# An antibody Fv against a Bacillaceae DUF4288 protein

A phenylalanine on a target loop, surrounded by heavy-chain side chains, was the most distinctive residue of the starting site. The target was a DUF4288 domain-containing protein from Bacillaceae, possibly a single domain of it, and the binder was an antibody Fv. All structures and binding outcomes described here were computed, not measured.

Target: MENIYSVKLLFEHISSPESMPNKTFEETINIVRAAKIEDVDGLVKEHFKDVTYTNAFGEITTIKLVMILDIFELVDSLEKSLEFVEVYSHHIILDDEVFIEKGY

Starting design: VH: QVQLQESGGGLVNLGGSMTLSCVASGFSFNYHAMSWVRQTPEKTLELVAAINGSGSKTYYPDTLKGRVTISRDNAKKTLYLQMSSLNFEDTALYYCARSDGPYLIPDYWGQGTTVTVSS VL: DIELTQSPPSLPVSLGDQVSISCRSSQSLLASKGLTLLHWYLQKPGQSPKLVIYKLSNLASGVPDRFSGSGSGTDFTLKISRVAAEDLGLYFCSQAFPGSWTFGSGTKLEIK

The two are predicted to dock like this:
């Protein structure tokens, strides 16, 4: 007895100004199974812990989940044809300032 | 659109030196790490040098350290490669490549410029 | 340096075949949980290399879904479910871990 949720997530990629002079964010859409919507926040945060990568220059990048932008329940999933929406990520590079819009 | 145009290749003498240039357009040059990758006559790919967006950090394979210098002029959107003490194994097609993001994934490559070392 | 060994070095095929190309790393390319930094390139005859797959399994822009990538920390596979003429050429895997930026030995996909 689990429902299917589509969650829109915002990640920040944190590096030194020398390697990435602008703040960088990534939005992703993920499918999560949970018994109820109240469980989704905890499941997402447990799954998406901080990730750190060091590249060939020795530069360090940390990928942090900043916020859950939206949660949507797929209400027709069990008894109707589902189209799986392609999940993709897209980097947003801001020149001067970081803008984080409210999720609804 | 992204464009990378290499130049400066040609025939060079054994033991000589070369300077290659790569002019970039169509993207924010200073936000991207850049690299020189060469393809030998046997079609193998070798990273020759890389430089981060600001120019503050460089990478050279151990076999080329001491005779290779990468540099960039962000105002001119131009990448440079200087090699000295050329030997026959330096004969190759030299590509300029742009890397995307901190993972250093070369996502656009130029057409390349050919360097041929002769005696 | 991290050595990337591809097999086979040459793979003759017929159009429509399902094919697999292997890349083996001398060290793990798992940067952290869920982040494997192995990439694939295709160099078509007379062209420069173009990115096909990045971070193990993500298709680059414009790459058809007949391509897929998979693997573990040291053993990686690129698969093409139905080879098309535009898929022919030389395939390379690649990585850029600290102190090591290398390409695979190459696999030539060509008509039998």
């Amino acid at each position: 007895m689990e429902n299917i949720y589509s969650v829109k997530l915002l990640f920040e990629h944190i590096s030194s100004p020398e390697s990435m002079p602008n703040k960088t964010f990534e939005e992703t859409i993920n499918i999560v199974r949970a018994a109820k919507i109240e469980d989704v926040d905890g499941l997402v945060k447990e799954h998406f812990k901080d990730v750190t990568y060091t590249n060939a220059f020795g530069e360090i990048t940390t990928i942090k989940l900043v916020m859950i932008l939206d949660i949507f329940e797929l209400v027709d999933s069990l008894e109707k044809s589902l189209e799986f929406v392609e999940v993709y990520s897209h980097h947003i590079i801001l020149d001067d300032e970081v803008f984080i819009e409210k999720g609804y | 659109q992204v464009q990378l145009q290499e130049s400066g290749g040609g025939l060079v003498n054994l033991g000589g030196s070369m300077t290659l240039s790569c002019v970039a357009s169509g993207f924010s040059f200073n936000y991207h790490a850049m690299s020189w990758v060469r393809q030998t006559p046997e079609k193998t790919l070798e990273l020759v040098a890389a430089i981060n967006g600001s120019g503050s950090k460089t990478y050279y394979p151990d076999t080329l350290k001491g005779r290779v210098t990468i540099s960039r002029d962000n105002a001119k959107k131009t990448l440079y490669l200087q090699m000295s003490s050329l030997n026959f194994e330096d004969t190759a097609l030299y590509y300029c490549a742009r890397s995307d993001g901190p993972y250093l994934i070369p996502d656009y490559w130029g057409q390349g410029t050919t360097v041929t070392v002769s005696s | 340096d991290i050595e990337l060994t591809q097999s086979p070095p040459s793979l003759p095929v017929s159009l429509g075949d399902q094919v697999s190309i292997s890349c083996r790393s001398s060290q793990s390319l798992l940067a952290s949980k869920g982040l494997t930094l192995l990439h694939w390139y295709l160099q078509k005859p007379g062209q420069s290399p173009k990115l096909v797959i990045y971070k193990l399994s993500n298709l680059a822009s414009g790459v058809p879904d007949r391509f897929s990538g998979s693997g573990s920390g040291t053993d990686f596979t690129l698969k093409i479910s139905r080879v098309a003429a535009e898929d022919l050429g030389l395939y390379f895997c690649s990585q850029a871990f600290p102190g090591s930026w290398t390409f695979g030995s190459g696999t030539k996909l060509e008509i039998k």

Numbering runs sequentially along each chain. Residues marked heavy or light belong to the antibody, and all others to the target.

## The Phe57 loop and its surroundings

Step 1 introduced heavy L104G in CDR-H3, where the leucine had rested against target Asn55, Ala56 and Phe57. The modelled interaction became weaker, and the starting design remained the running best. The variant could not be placed reliably on the target, suggesting that the leucine supplied nonpolar support that glycine could not.

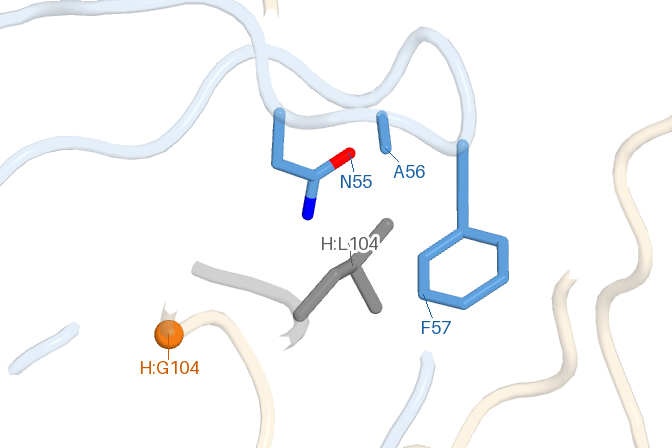
Heavy L104G beside Asn55, Ala56 and Phe57, with the old side chain gray, the new one orange and target residues blue. The close-ups each come from a single predicted structure, whose polar contacts are dashed; the text counts only contacts that most of the models share.

Step 2 paired heavy N52T and G53P in CDR-H2. The asparagine had touched Phe57 and hydrogen-bonded to Glu59, while the glycine had no lasting contact. A predicted gain made this the running best. Heavy Thr52 gave up the hydrogen bond but met Ser19 and Phe57, and heavy Pro53 reached Ser19 and Pro21. Added packing or a stiffer loop may have helped, though neither substitution was tested alone.

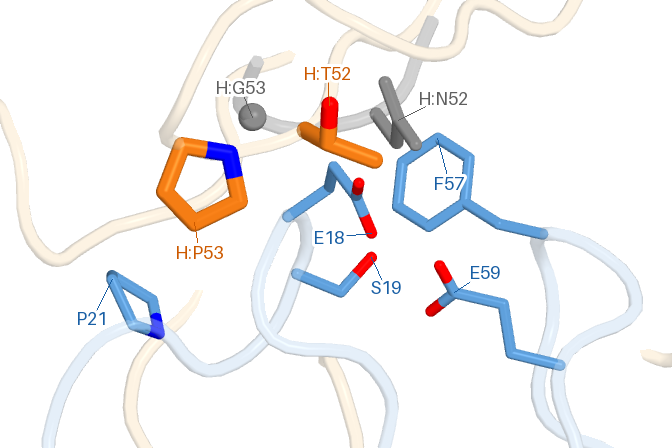
Heavy N52T and G53P with Glu18, Ser19, Pro21, Phe57 and Glu59.

In step 3, heavy A50R replaced an alanine lying against Phe57, and heavy P53L replaced the proline beside Ser19 and Pro21. The predicted loss was large, and both were discarded. No dependable pose emerged. A long, charged arginine may have crowded Phe57, or the loop may have needed its proline.

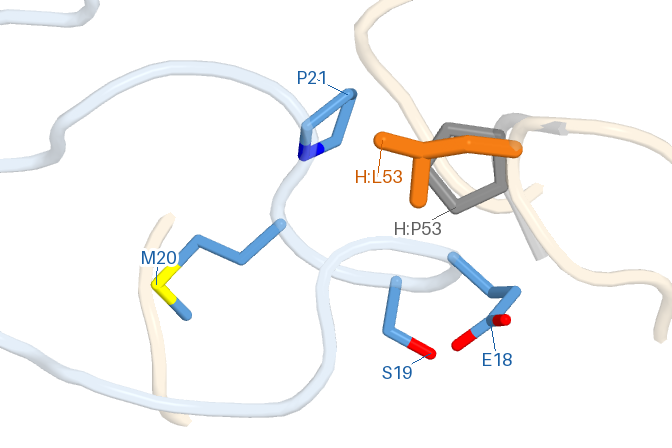
Heavy P53L, laid onto the earlier design's pose, near Glu18, Ser19, Met20 and Pro21.

## The backbone at Thr54 and Asn55

Step 4 made light P98L in CDR-L3, whose proline had leaned on Thr54 and Asn55. The modelled interaction grew stronger, and the substitution was kept. Light Leu98 and Gly99 formed backbone-to-backbone hydrogen bonds with Thr54 and Asn55, respectively, and light Phe97 reached Tyr53. Proline lacks an amide hydrogen and restricts the chain, so its removal probably let the backbones pair.

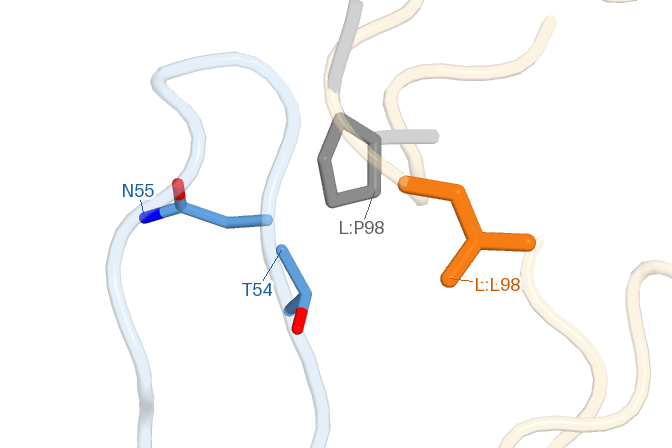
Light P98L with Thr54 and Asn55, the old binder laid onto the new pose.

Step 5 combined light L98S, at the residue bonded to Thr54, with heavy I51L, at one that only grazed Phe57. Predicted binding was essentially unchanged, and the running best stood. Heavy Leu51 remained peripheral and light Ser98 kept the backbone bond, suggesting that the main chain mattered more there than the leucine side chain.

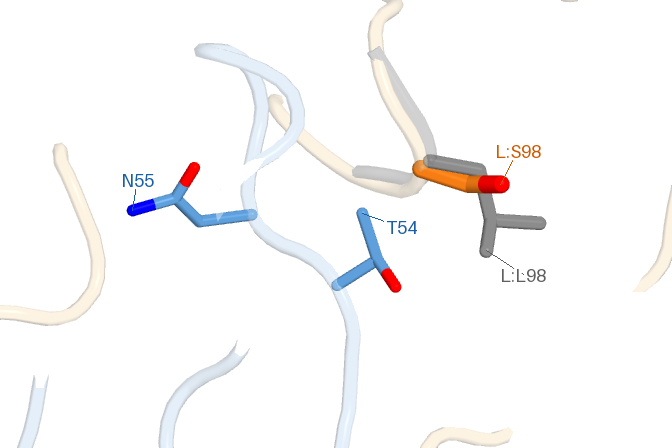
Light L98S with Thr54 and Asn55, the old binder laid onto the new pose.

## Glu59, Phe57 and the neighbouring strands

Step 6 brought in heavy K57Y and light L35F. The lysine had formed a salt bridge with Glu59, and the CDR-L1 leucine had touched Tyr53. The pair produced a predicted loss and was dropped. Heavy Tyr57 lay against Pro17 and Phe57, while light Phe35 met Val51 and Ile63. The new aromatic contacts apparently did not repay the loss of the charge pair, the Tyr53 contact or both.

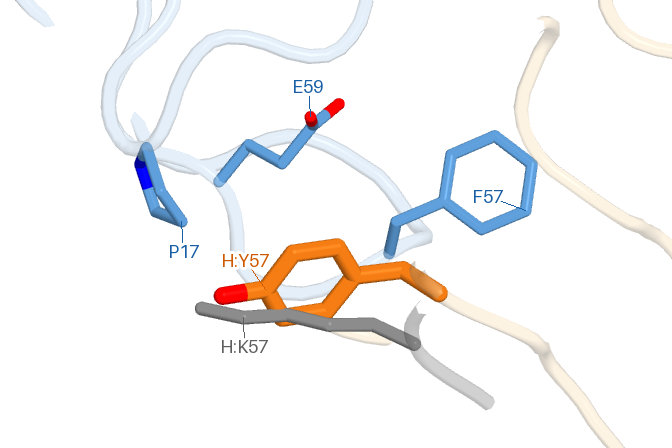
Heavy K57Y with Pro17, Phe57 and Glu59.

Step 7 joined heavy A50V, beside Phe57, to heavy P102N, at a CDR-H3 proline resting on His13 and Thr24. The modelled interaction became much weaker, so neither was retained. Both new residues kept those partners, and heavy Asn102 added a backbone hydrogen bond to Tyr53, but heavy Ala33 lost Phe57 and heavy Tyr31 lost Asn22. Extra bulk or a looser CDR-H3 may have disturbed the fit.

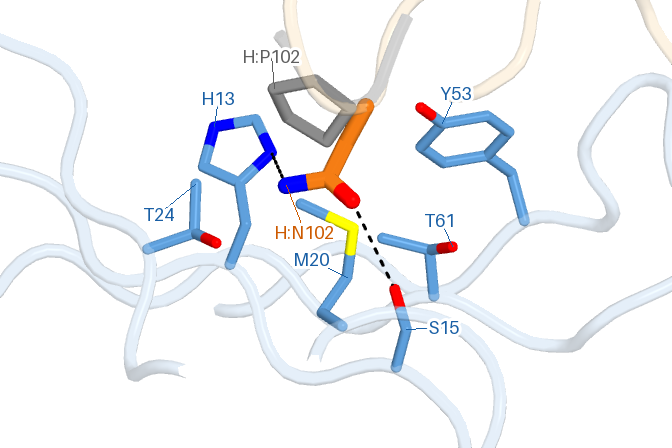
Heavy P102N with His13, Ser15, Met20, Thr24, Tyr53 and Thr61.

Heavy T58D, in step 8, altered a CDR-H2 threonine that scarcely reached Phe57. The prediction hardly moved, and the threonine stayed. The aspartate was equally marginal, which probably explained why its charge was tolerated.

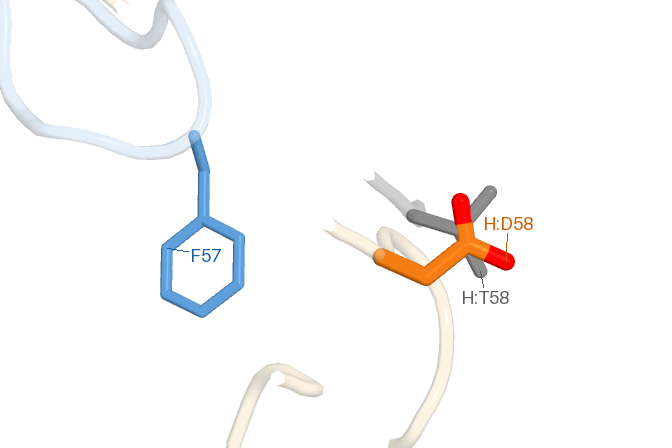
Heavy T58D beside Phe57.

Step 9 tested heavy Y103I with light G99L. The tyrosine had contacted His13, Glu26, Tyr53 and Ile63 and hydrogen-bonded to Glu26; the glycine had paired with the Asn55 backbone. A large predicted loss followed, leaving the running best in place. Light Leu99 kept its bond and also touched Gly58, whereas heavy Ile103 retained only His13. Losing the broad ring and its hydroxyl was the likelier cause, although the leucine may have contributed.

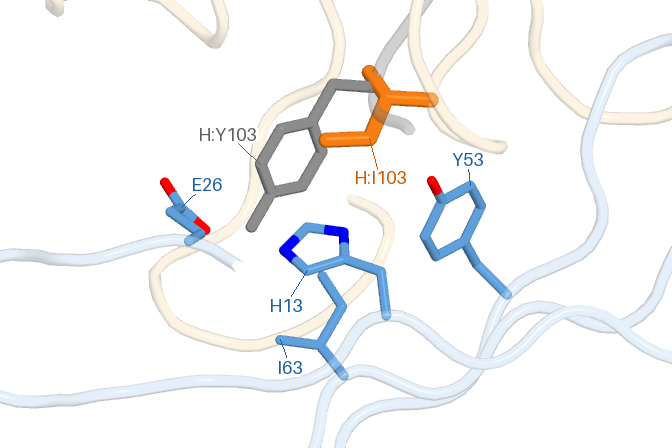
Heavy Y103I with His13, Glu26, Tyr53 and Ile63.

## Tyr53, Asn22 and Glu26

In step 10, light A31I and F97I changed two residues that both touched Tyr53. Together they gave a predicted gain and were carried forward. Both isoleucines stayed on Tyr53, and light Ala96 recovered a backbone hydrogen bond with Ala56 seen in the starting design. Branched aliphatic side chains may have fitted the ring better, but their separate contributions were unresolved.

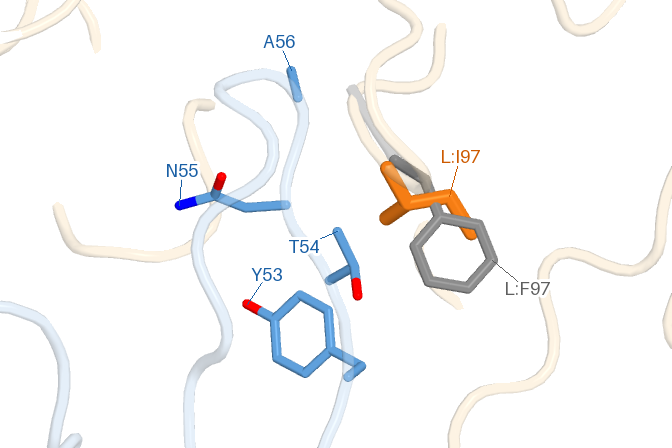
Light F97I with Tyr53, Thr54, Asn55 and Ala56.

Step 11 made heavy Y31T in CDR-H1, where the tyrosine by then only brushed Asn22. There was no clear predicted change, and the substitution was not adopted. The threonine skimmed Met20 and Asn22, so the position appeared to contribute little at this stage.

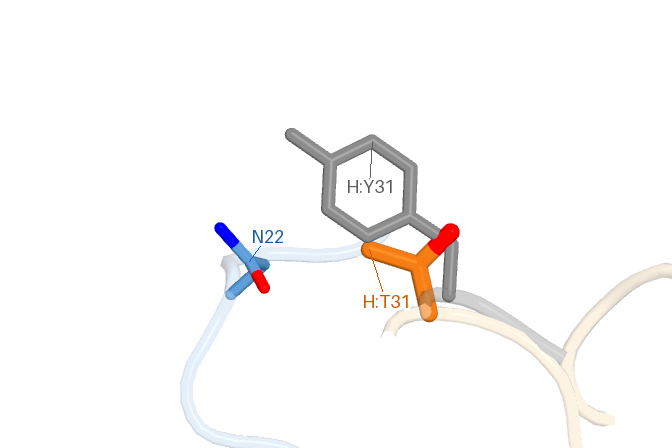
Heavy Y31T beside Asn22.

Step 12 combined heavy Y103D and light I97S. The tyrosine had contacted His13, Glu26 and Ile63, with its hydrogen bond to Glu26, and the isoleucine had lain on Tyr53. The modelled interaction weakened, and both were set aside. Heavy Asp103 made a backbone hydrogen bond to Tyr53 but put negative charge near Glu26, while light Ser97 left Tyr53. Repulsion and lost packing were both plausible causes.

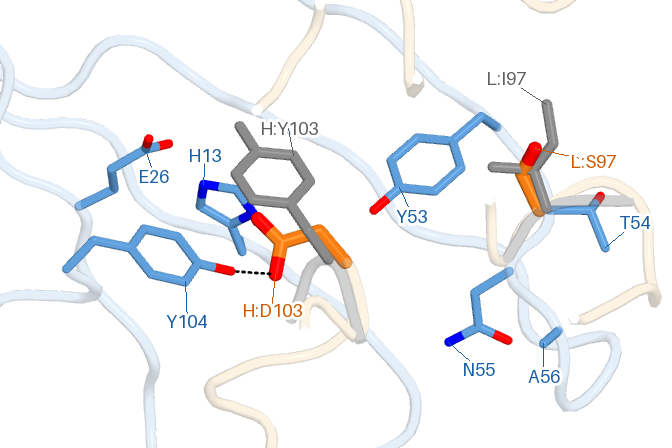
Heavy Y103D and light I97S with His13, Glu26, Tyr53, Thr54, Asn55, Ala56 and Tyr104.

## The margins of the site

Step 13 introduced light N58L in CDR-L2, replacing an asparagine with no consistent target contact. The result was a predicted gain and a new running best. The leucine settled against Glu86 and Val87, and heavy Tyr31 gained contact with Ile100. A nonpolar side chain probably extended the interface by covering the valine and the aliphatic part of the glutamate.

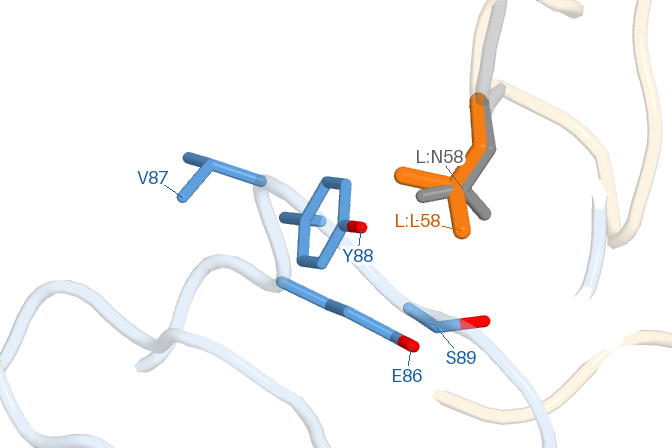
Light N58L with Glu86, Val87, Tyr88 and Ser89, the old binder laid onto the new pose.

Heavy S54I, in step 14, removed a CDR-H2 serine hydrogen-bonded to the Glu18 backbone. The modelled interaction was about as strong as before, and the serine was retained. The isoleucine met Ser19 and Met20, but heavy Ser56 lost its bonds to Glu18 and Ser19. New packing seemed roughly to offset the lost polar contacts.

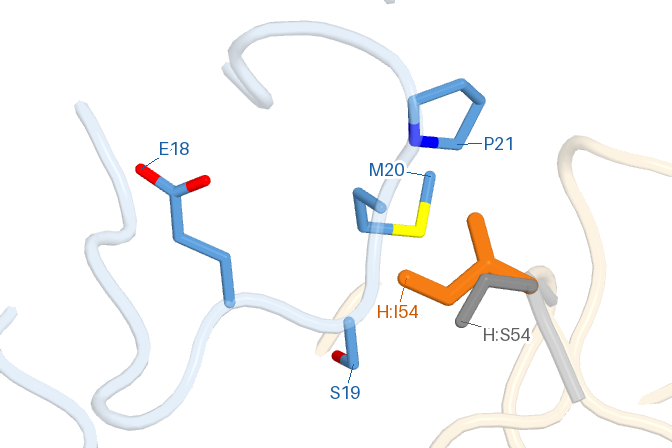
Heavy S54I with Glu18, Ser19, Met20 and Pro21.

Step 15 made light S100L in CDR-L3, where the serine had been in faint contact with Ala56. It brought a predicted loss and was not kept. Light Leu100 formed a backbone hydrogen bond with Ala56, while heavy Tyr31 lost Ile100 and heavy Ser56 lost its bond to Ser19. These mixed changes did not clearly explain the outcome.

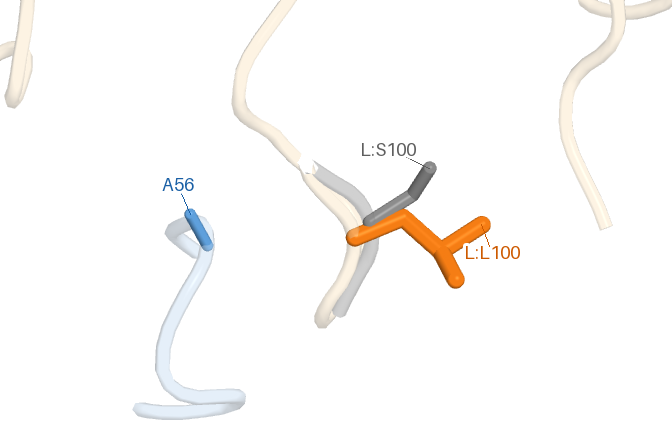
Light S100L beside Ala56.

## The interface as a whole

The best design overall came from step 13 and carried heavy N52T and G53P with light A31I, N58L, F97I and P98L. Its predicted binding was far stronger than that of the starting design, and its interface was modelled with confidence.

Final design: VH: QVQLQESGGGLVNLGGSMTLSCVASGFSFNYHAMSWVRQTPEKTLELVAAITPSGSKTYYPDTLKGRVTISRDNAKKTLYLQMSSLNFEDTALYYCARSDGPYLIPDYWGQGTTVTVSS VL: DIELTQSPPSLPVSLGDQVSISCRSSQSLLISKGLTLLHWYLQKPGQSPKLVIYKLSLLASGVPDRFSGSGSGTDFTLKISRVAAEDLGLYFCSQAILGSWTFGSGTKLEIK

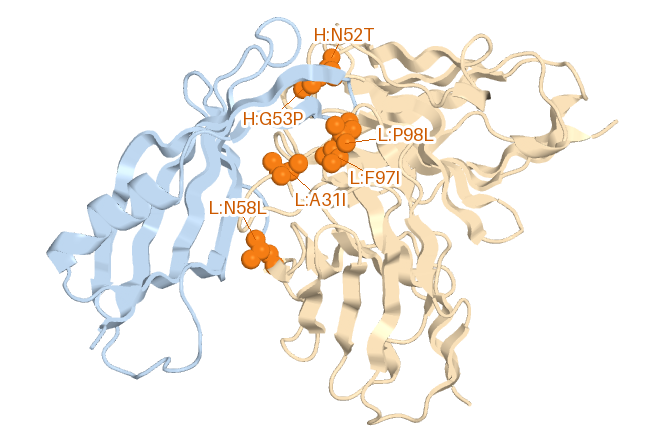
The final complex, with the target pale blue, the binder pale orange and side chains that differ from the start as orange spheres.

The predictions favored enclosing target Phe57 with small residues at heavy 33 and 50, threonine at heavy 52 followed by proline, and larger hydrophobic residues at heavy 59, heavy 104 and light 101. Along Thr54 to Ala56, they favored backbone pairing with CDR-L3, with leucine or serine serving at light 98. Aliphatic side chains suited Tyr53, from light 31 and 97, and Glu86 and Val87, from light 58. Heavy Tyr103 offered both a ring for His13 and Ile63 and a hydroxyl for Glu26. Lysines at heavy 57 and light 55 faced target glutamates, although the latter was never varied.

The predictions argued against glycine at heavy 104, proline at light 98 and leucine at light 100. With less certainty, because the substitutions came in pairs, they also disfavored enlarging heavy Ala50, replacing heavy Pro53, Lys57, Pro102 or Tyr103, and placing negative charge beside target Glu26.